Engineer: This site mixes greasy helical side chains with charged groups and exposed loop backbone. How does a small binder cover the nonpolar surface without leaving polar atoms stranded? The target is a fungal protein containing an ATP synthase alpha subunit C-terminal domain.

Target sequence: MPPLNSSQVPIIFAGVNGYLDKIPVNKVVDWEKDFISHVATQHSDILEEIRAKGVLSKELETKLRDVCDNHAKGFY

The starting minibinder, 93 residues long: MRELAEEFIGFVKTKLRPVIGVKNYALMLMILRWLSDTDDPKAINILLKLLEQGVKHLSRVMRKRMKKMGYSDEEIDKLIDEMKKHYEKLKNA

Predicted structure:
Amino acid sequence: MPPLNSSQVPIIFAGVNGYLDKIPVNKVVDWEKDFISHVATQHSDILEEIRAKGVLSKELETKLRDVCDNHAKGFY
Amino acid sequence: MRELAEEFIGFVKTKLRPVIGVKNYALMLMILRWLSDTDDPKAINILLKLLEQGVKHLSRVMRKRMKKMGYSDEEIDKLIDEMKKHYEKLKNA
């Protein structure tokens, strides 16, 4: 397995929290690309914190939930 | 950590595949494979937190899906508890 990098954490977070449940299997790759790009451009502070601290704090979880909620709305 | 992660992978493949769906199946295997392969404490900490959230979510998914499939509440509770026991072994390792 390649090493876990900070850009993968938000995607995994979205999956384990059910945000991908309604996404058709054949659209997941497109969703991931859009989500990665969104986080890297609009929420790079999240990626920096994961990289620097190596923890998933409650504050970071709250930010990630907000990001996932807003992105799910926009994706449809 | 590695041995327990491999046991959990086996459980996911043999018991959870039909009741959690292909996306959740792939996701669980991915997390557990990372836990099996890494010795980085930061990665382990993040992966265990993500896995905990995954177990909570999958418990809800399993209740909904297994009820539709005709499983009894007792059967559903037993499988969910078995999944949680695998998680607890990893968390405490």

Analyst: Every structure here is computed, and each verdict on binding comes from assessing those models rather than from measurement. The binder starts with its second and third helices against the target. Its Leu27, Ile31, Trp34 and Leu50 gather around target Ile12, while its Lys23, Asn45, Gln53 and His57 make hydrogen bonds.

Engineer: What does M30R do in the binder's second helix?

Analyst: The modelled interface improves, and this becomes the running best. Met30 has no steady partner, whereas Arg30 hydrogen-bonds to target Gln8 and forms a salt bridge with target Glu32. A long, positive side chain seems well suited to reaching that polar pair.

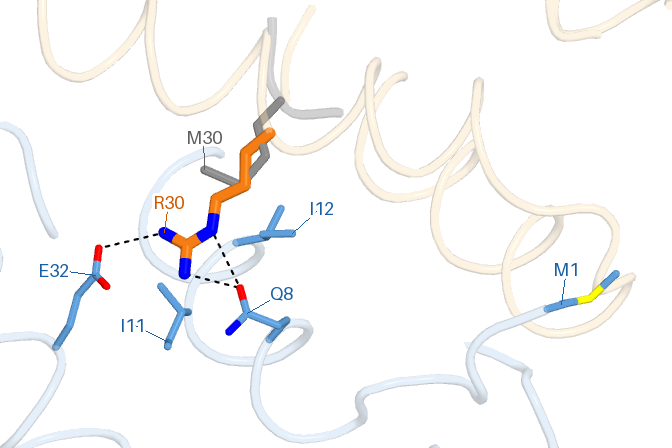
M30R near target Gln8, Ile12 and Glu32, with the old side chain gray, the new one orange and target residues blue. Throughout, dashed lines are the polar contacts of just the one model drawn; the description keeps to bonds found in a majority of the models.

Engineer: And I46L/K49R, in the third helix?

Analyst: The pair comes out behind in the prediction and is dropped. Leu46 keeps target Val9 and Gly54 but loses Val55, and binder Asn45 loses its hydrogen bond to the target's Gly54 backbone. Arg49 trades contact with target Leu56 for a salt bridge to Glu61, but also approaches the like-charged Lys58. Either mutation could be responsible.

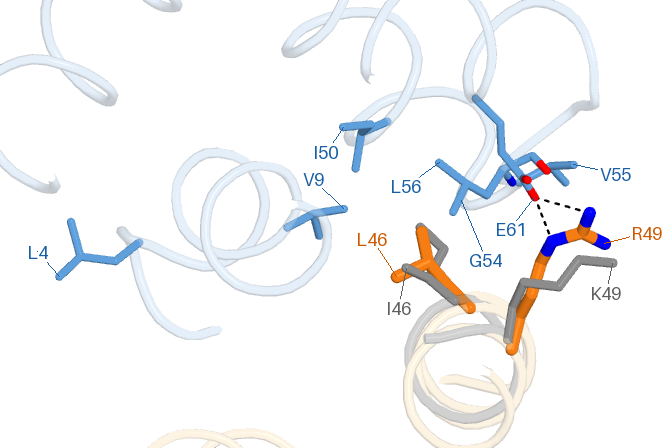
I46L/K49R with target Val9, Gly54, Val55, Leu56 and Glu61.

Engineer: What about R30L?

Analyst: The design is less likely to bind, by the model, so Arg30 stays. Leucine leans on target Ile12 but cannot make arginine's bonds to Gln8 and Glu32. Those polar links appear to be worth more than the added nonpolar contact.

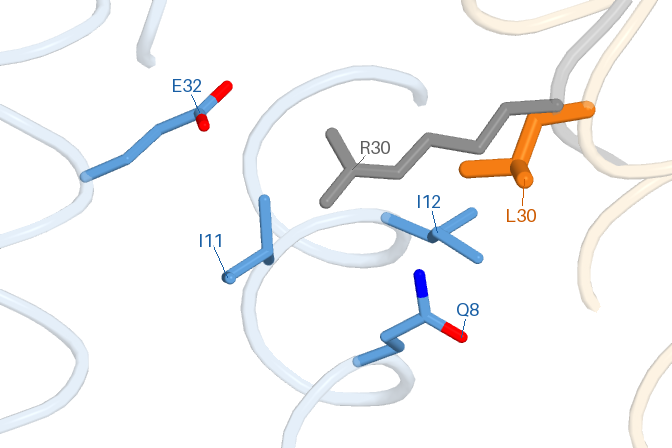
R30L beside target Gln8, Ile12 and Glu32.

Engineer: How does D39A/K49R fare?

Analyst: The prediction is essentially unchanged, and the running best stands. Binder loop position 39 has no stable target contact as either residue. Arg49 keeps target Leu56 and adds a salt bridge to Glu61, so a new charge pair need not bring a gain. This also hints that I46L was the costly mutation earlier.

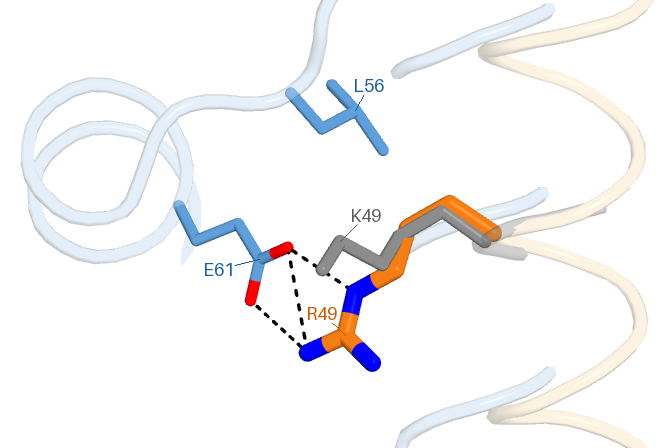
K49R beside target Leu56 and Glu61.

Engineer: What happens with L50P?

Analyst: The modelled interface deteriorates sharply, and leucine stays. Leu50 nestles among target Ile12, Phe13 and Leu56. Proline loses Phe13, and binder Arg30 loses its hydrogen bond to target Gln8. Proline also lacks the backbone NH that a helix relies on, so it may distort the third helix.

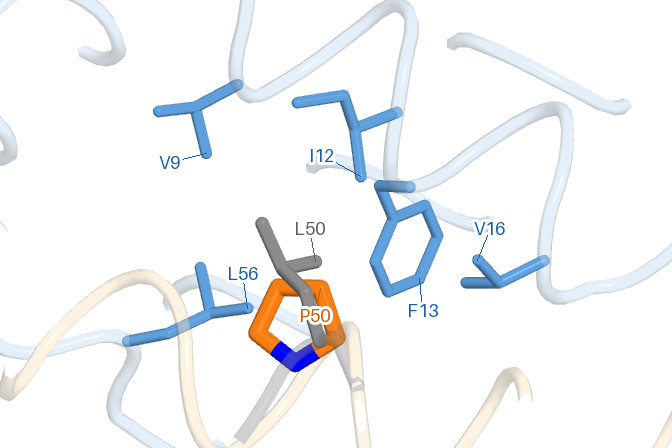
L50P among target Ile12, Phe13 and Leu56.

Engineer: And D40S/Q53M?

Analyst: The predicted effect is neutral, and neither mutation is kept. Binder Asp40, in a loop, only grazes target Leu4, and serine has no steady contact. Gln53 touches target Val16 and hydrogen-bonds to Asn17 and Glu61. Met53 gives up those bonds and lies against target Phe13, Val16, Leu56 and Glu61, apparently an even trade.

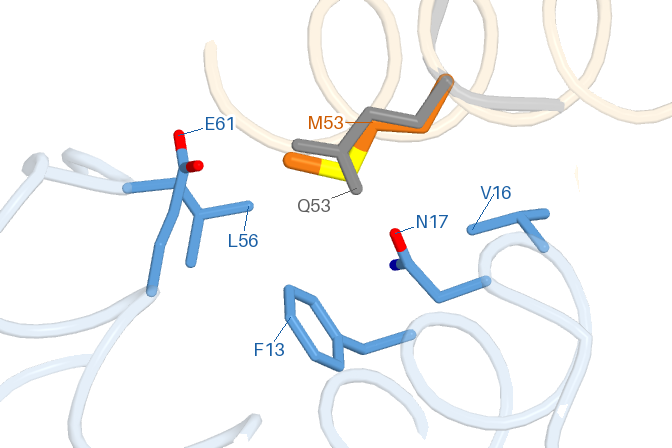
Q53M with target Phe13, Val16, Asn17, Leu56 and Glu61.

Engineer: What comes of K23R/L50F?

Analyst: It comes out far behind in the prediction and is discarded. Arg23 preserves lysine's hydrogen bonds to the backbone of target Leu20, Asp21 and Ile23, though it loses Val25. Phe50 retains leucine's partners and adds target Val9. The contacts don't explain so large a drop. The ring may fit poorly, but this trial cannot separate the mutations.

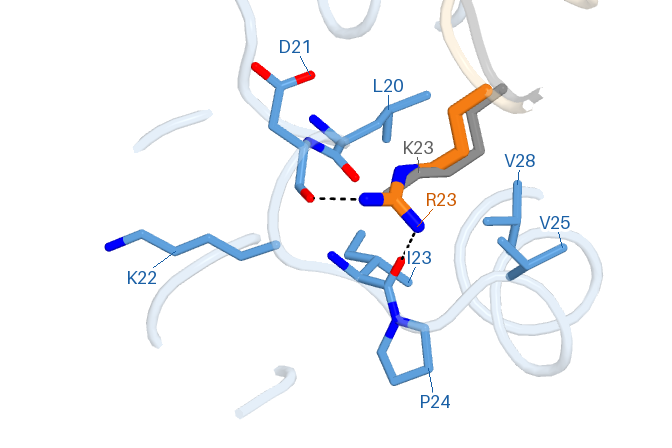
K23R near target Leu20, Asp21, Ile23, Val25 and Val28.

Engineer: What about Q53M/H57K?

Analyst: The modelled interaction gets stronger, and both mutations join the running best. Met53 again exchanges hydrogen bonds for packing, here with target Phe13, Val16 and Glu61. His57 hydrogen-bonds to target Asp21, while Lys57 makes a salt bridge there, bonds to the Gly15 backbone and keeps Val16. Lysine's reach and dependable charge plausibly help, since Q53M brought no gain alongside D40S, but H57K is never tested alone.

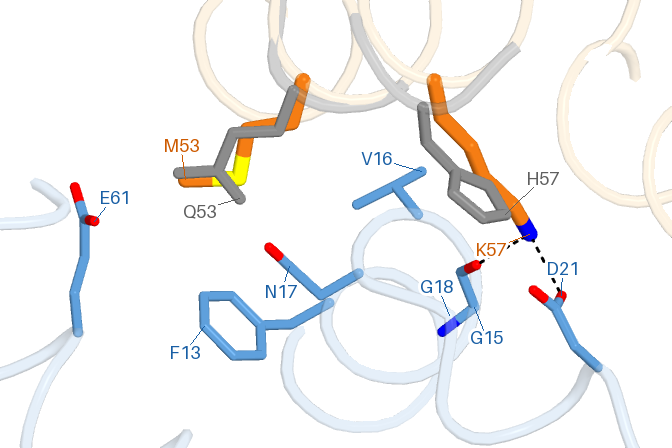
Q53M/H57K with target Phe13, Gly15, Val16, Asp21 and Glu61.

Engineer: How does W34N/G54V turn out?

Analyst: The predicted effect is negative, so the pair is set aside. Binder Trp34 covers target Leu4, Asn5, Gln8, Val9 and Ile12, and the small, polar asparagine holds none of them steadily. Binder Val54 meets target Val16 more fully than glycine does, but binder Met53 loses target Glu61. Losing the broad ring is the likelier cost.

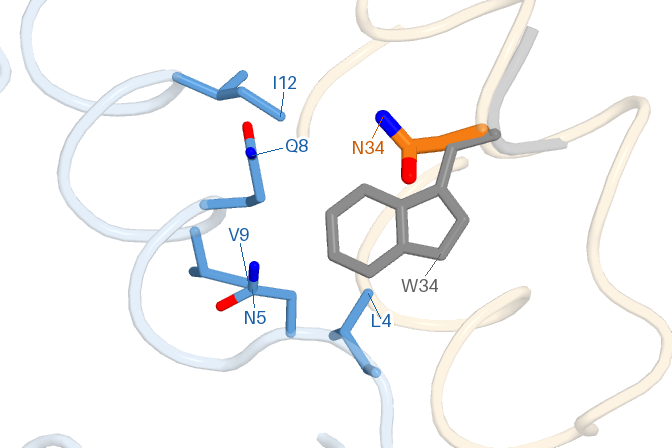
W34N near target Leu4, Asn5, Gln8, Val9 and Ile12.

Engineer: And L50I?

Analyst: It finishes about level in the prediction, and Leu50 remains. Leucine in the running best touches target Val9, Ile12, Phe13 and Leu56, while isoleucine touches Ile12 and Val16. An aliphatic side chain of the same size seems acceptable even with different partners.

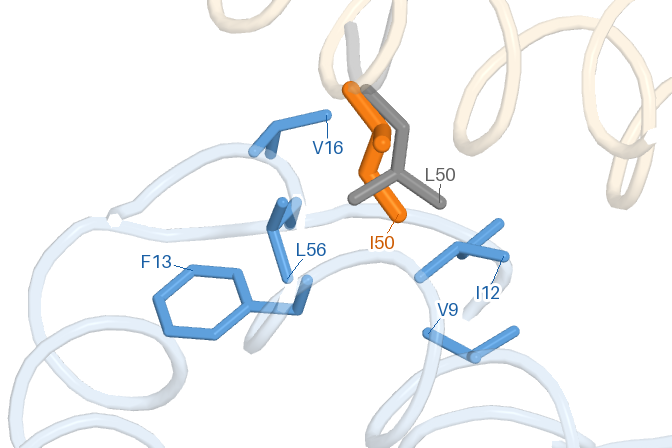
L50I among target Val9, Ile12, Phe13, Val16 and Leu56.

Engineer: What does L27F do?

Analyst: The modelled interface holds steady, so the mutation is not adopted. Both side chains contact target Ile12 and Gly15, and the ring trades Val16 for Ile11 and Leu20. This patch seems to have room for either hydrophobic shape.

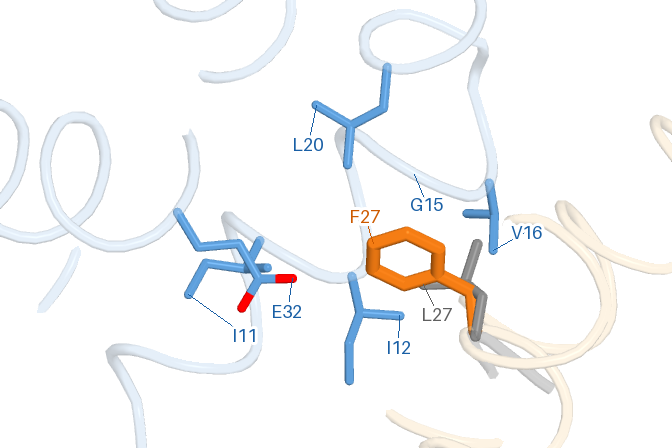
L27F with target Ile11, Ile12, Gly15, Val16 and Leu20.

Engineer: And L50Y?

Analyst: By the model, the design is much less likely to bind, and leucine is retained. Tyrosine keeps leucine's partners and hydrogen-bonds to the target's Val9 backbone, while binder Lys49 gains a salt bridge to target Glu61. However, binder Met53 loses target Phe13 and Glu61, and binder Asn45 loses its bond to target Gly54. I infer that the ring displaces its neighbors, which fits the L50F result too.

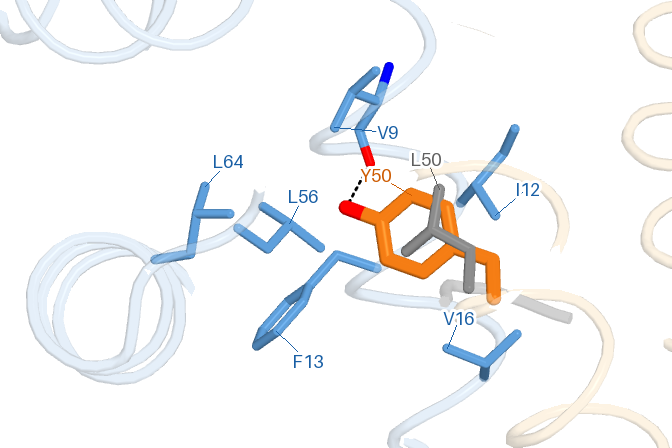
L50Y among target Val9, Ile12, Phe13 and Leu56.

Engineer: What happens with R30S/L50K?

Analyst: The predicted effect is strongly negative, and the running best is unchanged. The model cannot place the binder reliably, so the new contacts are unknown. Serine is probably too short to replace arginine at target Gln8 and Glu32, and lysine would bring charge into the greasy patch around target Ile12 and Phe13. Both could contribute.

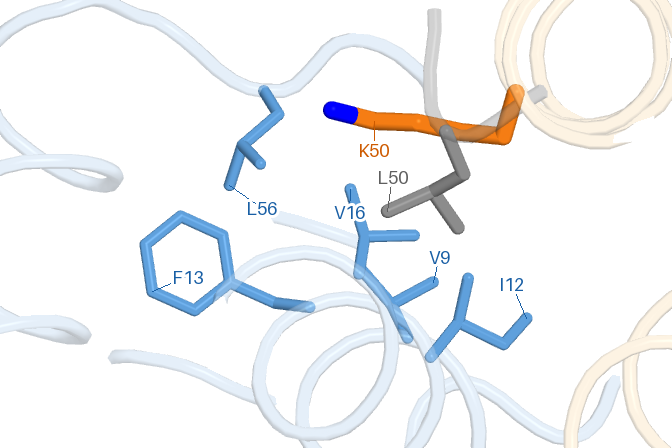
L50K with target Val9, Ile12, Phe13 and Leu56.

Engineer: How about K23H/L50A?

Analyst: The modelled interaction gets weaker, and both are dropped. His23 keeps the backbone bond to target Ile23 and contact with Val25, but loses Leu20, Asp21 and Val28. Ala50 only brushes target Ile12 and Val16, and binder Trp34 slips off target Val9. Each shorter side chain seems to leave part of its site unfilled, though their shares are unknown.

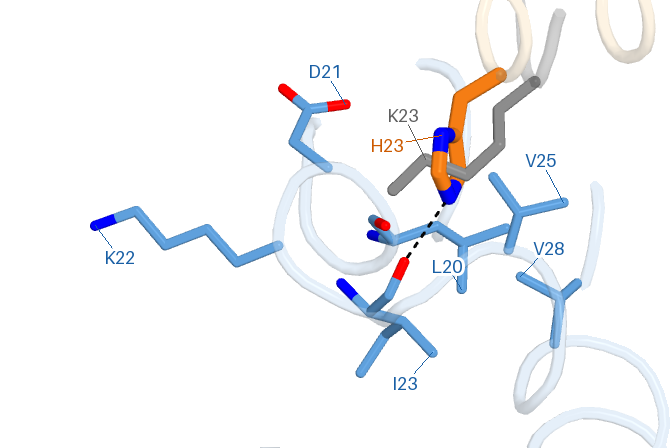
K23H near target Leu20, Asp21, Ile23, Val25 and Val28.

Engineer: And K42D/K49F?

Analyst: The modelled interface deteriorates, so both lysines stay. Asp42 still touches target Gly54 but loses lysine's hydrogen bond to the Ala52 backbone, as expected when an acceptor replaces a donor facing a carbonyl. Phe49 simply keeps target Leu56, and binder Met53 loses target Glu61. Neither mutation is isolated.

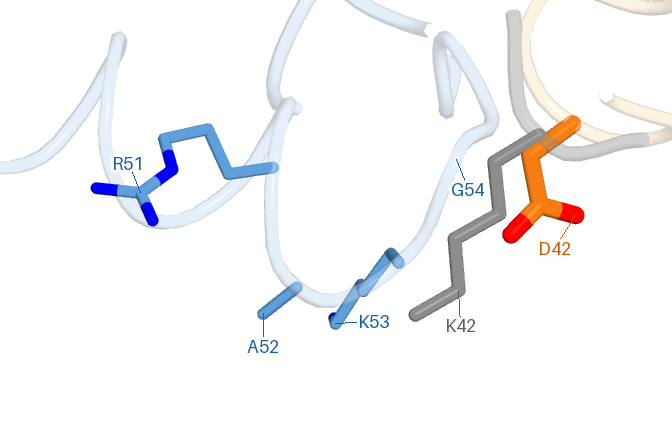
K42D beside target Arg51, Ala52, Lys53 and Gly54.

Engineer: What does W34Y/A43F give?

Analyst: It comes out ahead in the prediction and becomes the running best. Tyr34 lies along the target's first four residues, keeps Gln8 and Ile12, and hydrogen-bonds to Gln8 and the Pro2 backbone. Where Ala43 meets only target Leu4, Phe43 also covers Ser6 and takes over Asn5 and Val9 from the tryptophan. Binder Arg30 and Arg33 gain target Met1, and binder Thr38 gains target Leu4. The rings appear to share the target's N-terminal stretch, so the credit goes to the pair.

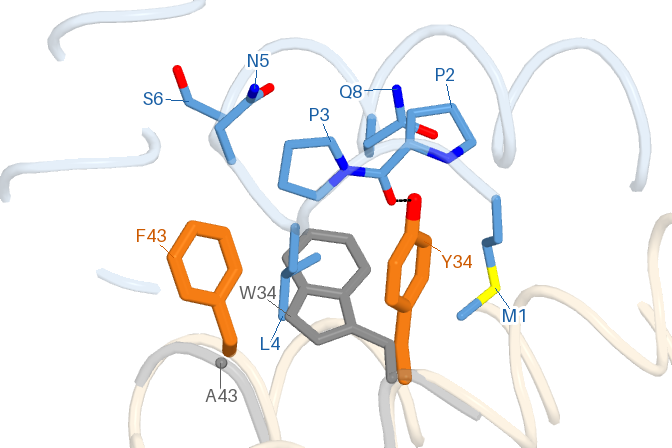
W34Y/A43F along target Met1, Pro2, Pro3, Leu4, Asn5, Ser6 and Gln8.

Engineer: What about R30Q/L47N?

Analyst: The modelled interaction gets much weaker, and the pair is discarded. Gln30 keeps target Gln8 and Ile12 but loses Met1 and the Glu32 salt bridge. Binder Tyr34 also lets go of target Met1 and Pro2. Position 47 hardly reaches the target as either residue, so any harm from asparagine may arise within the binder's own packing.

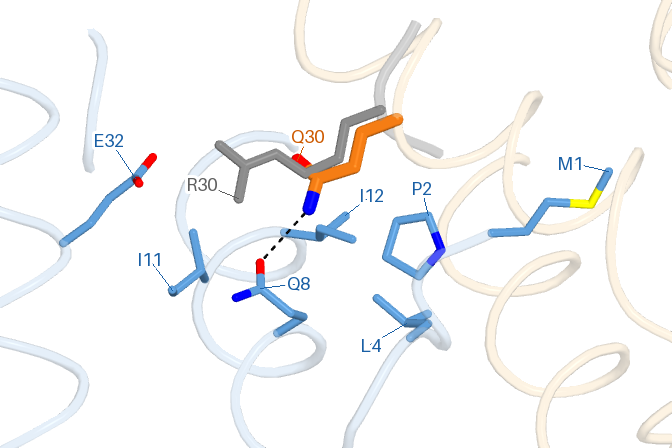
R30Q with target Met1, Pro2, Gln8, Ile12 and Glu32.

Engineer: And R30S by itself?

Analyst: This design is less likely to bind, by the model, and Arg30 is kept. Serine just skims target Met1 and loses Gln8, Ile12 and Glu32, while binder Asn45 loses its bond to target Gly54. The drop is smaller than with R30S/L50K, suggesting that Lys50 added harm, although the backgrounds differ.

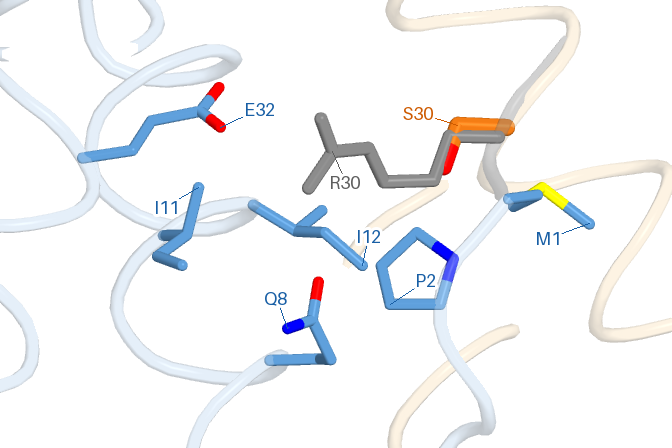
R30S near target Met1, Gln8, Ile12 and Glu32.

Engineer: How does I31T/Y34W fare?

Analyst: It falls far behind in the prediction and is not kept. Thr31 retains only a faint touch on target Ile12, which isoleucine contacts fully. Trp34 shifts to target Asn5 and Val9, giving up Met1 through Leu4 and tyrosine's hydrogen bonds. Binder Arg30 loses target Met1 and Ile12, and binder Arg33 loses that methionine too. Tryptophan served in earlier designs, so the cause may be threonine, competition with binder Phe43, or both.

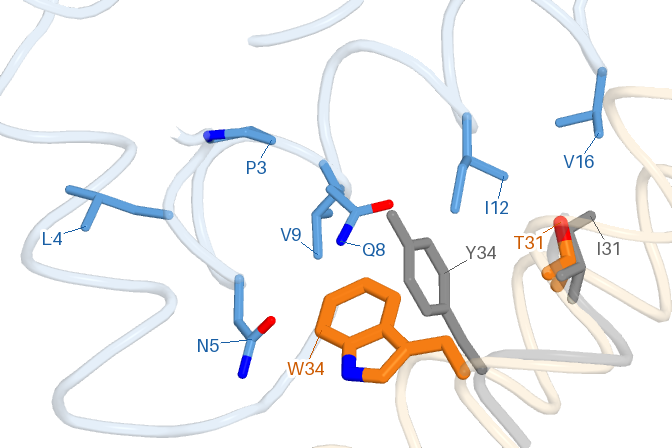
I31T/Y34W with target Pro3, Leu4, Asn5, Gln8, Val9 and Ile12.

Engineer: Which design is best overall?

Analyst: The one carrying M30R/W34Y/A43F/Q53M/H57K. By the model it is far more likely to bind than the start, and its interface is predicted with confidence.

Its sequence: MRELAEEFIGFVKTKLRPVIGVKNYALMLRILRYLSDTDDPKFINILLKLLEMGVKKLSRVMRKRMKKMGYSDEEIDKLIDEMKKHYEKLKNA

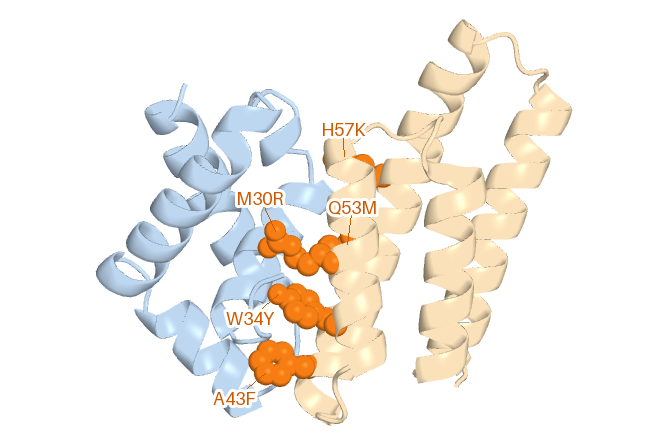
The final complex, with the target pale blue, the binder pale orange and side chains that differ from the start as orange spheres.

Engineer: So what does this target want from a binder?

Analyst: The predictions favor a hydrophobic center over target Val9, Ile12, Phe13 and Val16. Binder position 50 suits leucine or isoleucine, and position 27 accepts leucine or phenylalanine. Binder Ile31, Ile46 and Met53 complete that surface, while Tyr34 and Phe43 together cover the target's N-terminal stretch.

Around the center, the models favor long, positive side chains. The clearest case is binder Arg30, reaching target Gln8 and Glu32. With less direct evidence, they favor binder Lys57 at target Asp21, and binder Lys23 and Lys42 donating hydrogen bonds to the target's backbone.

They argue against proline or tyrosine at binder position 50, and probably phenylalanine, alanine or lysine there as well. Short or uncharged residues at 30 are disfavored, as are the paired changes that put small polar residues at 31, 34 or 47. Extra contacts alone are a poor guide, since a side chain can gain a hydrogen bond while its neighbors lose their hold.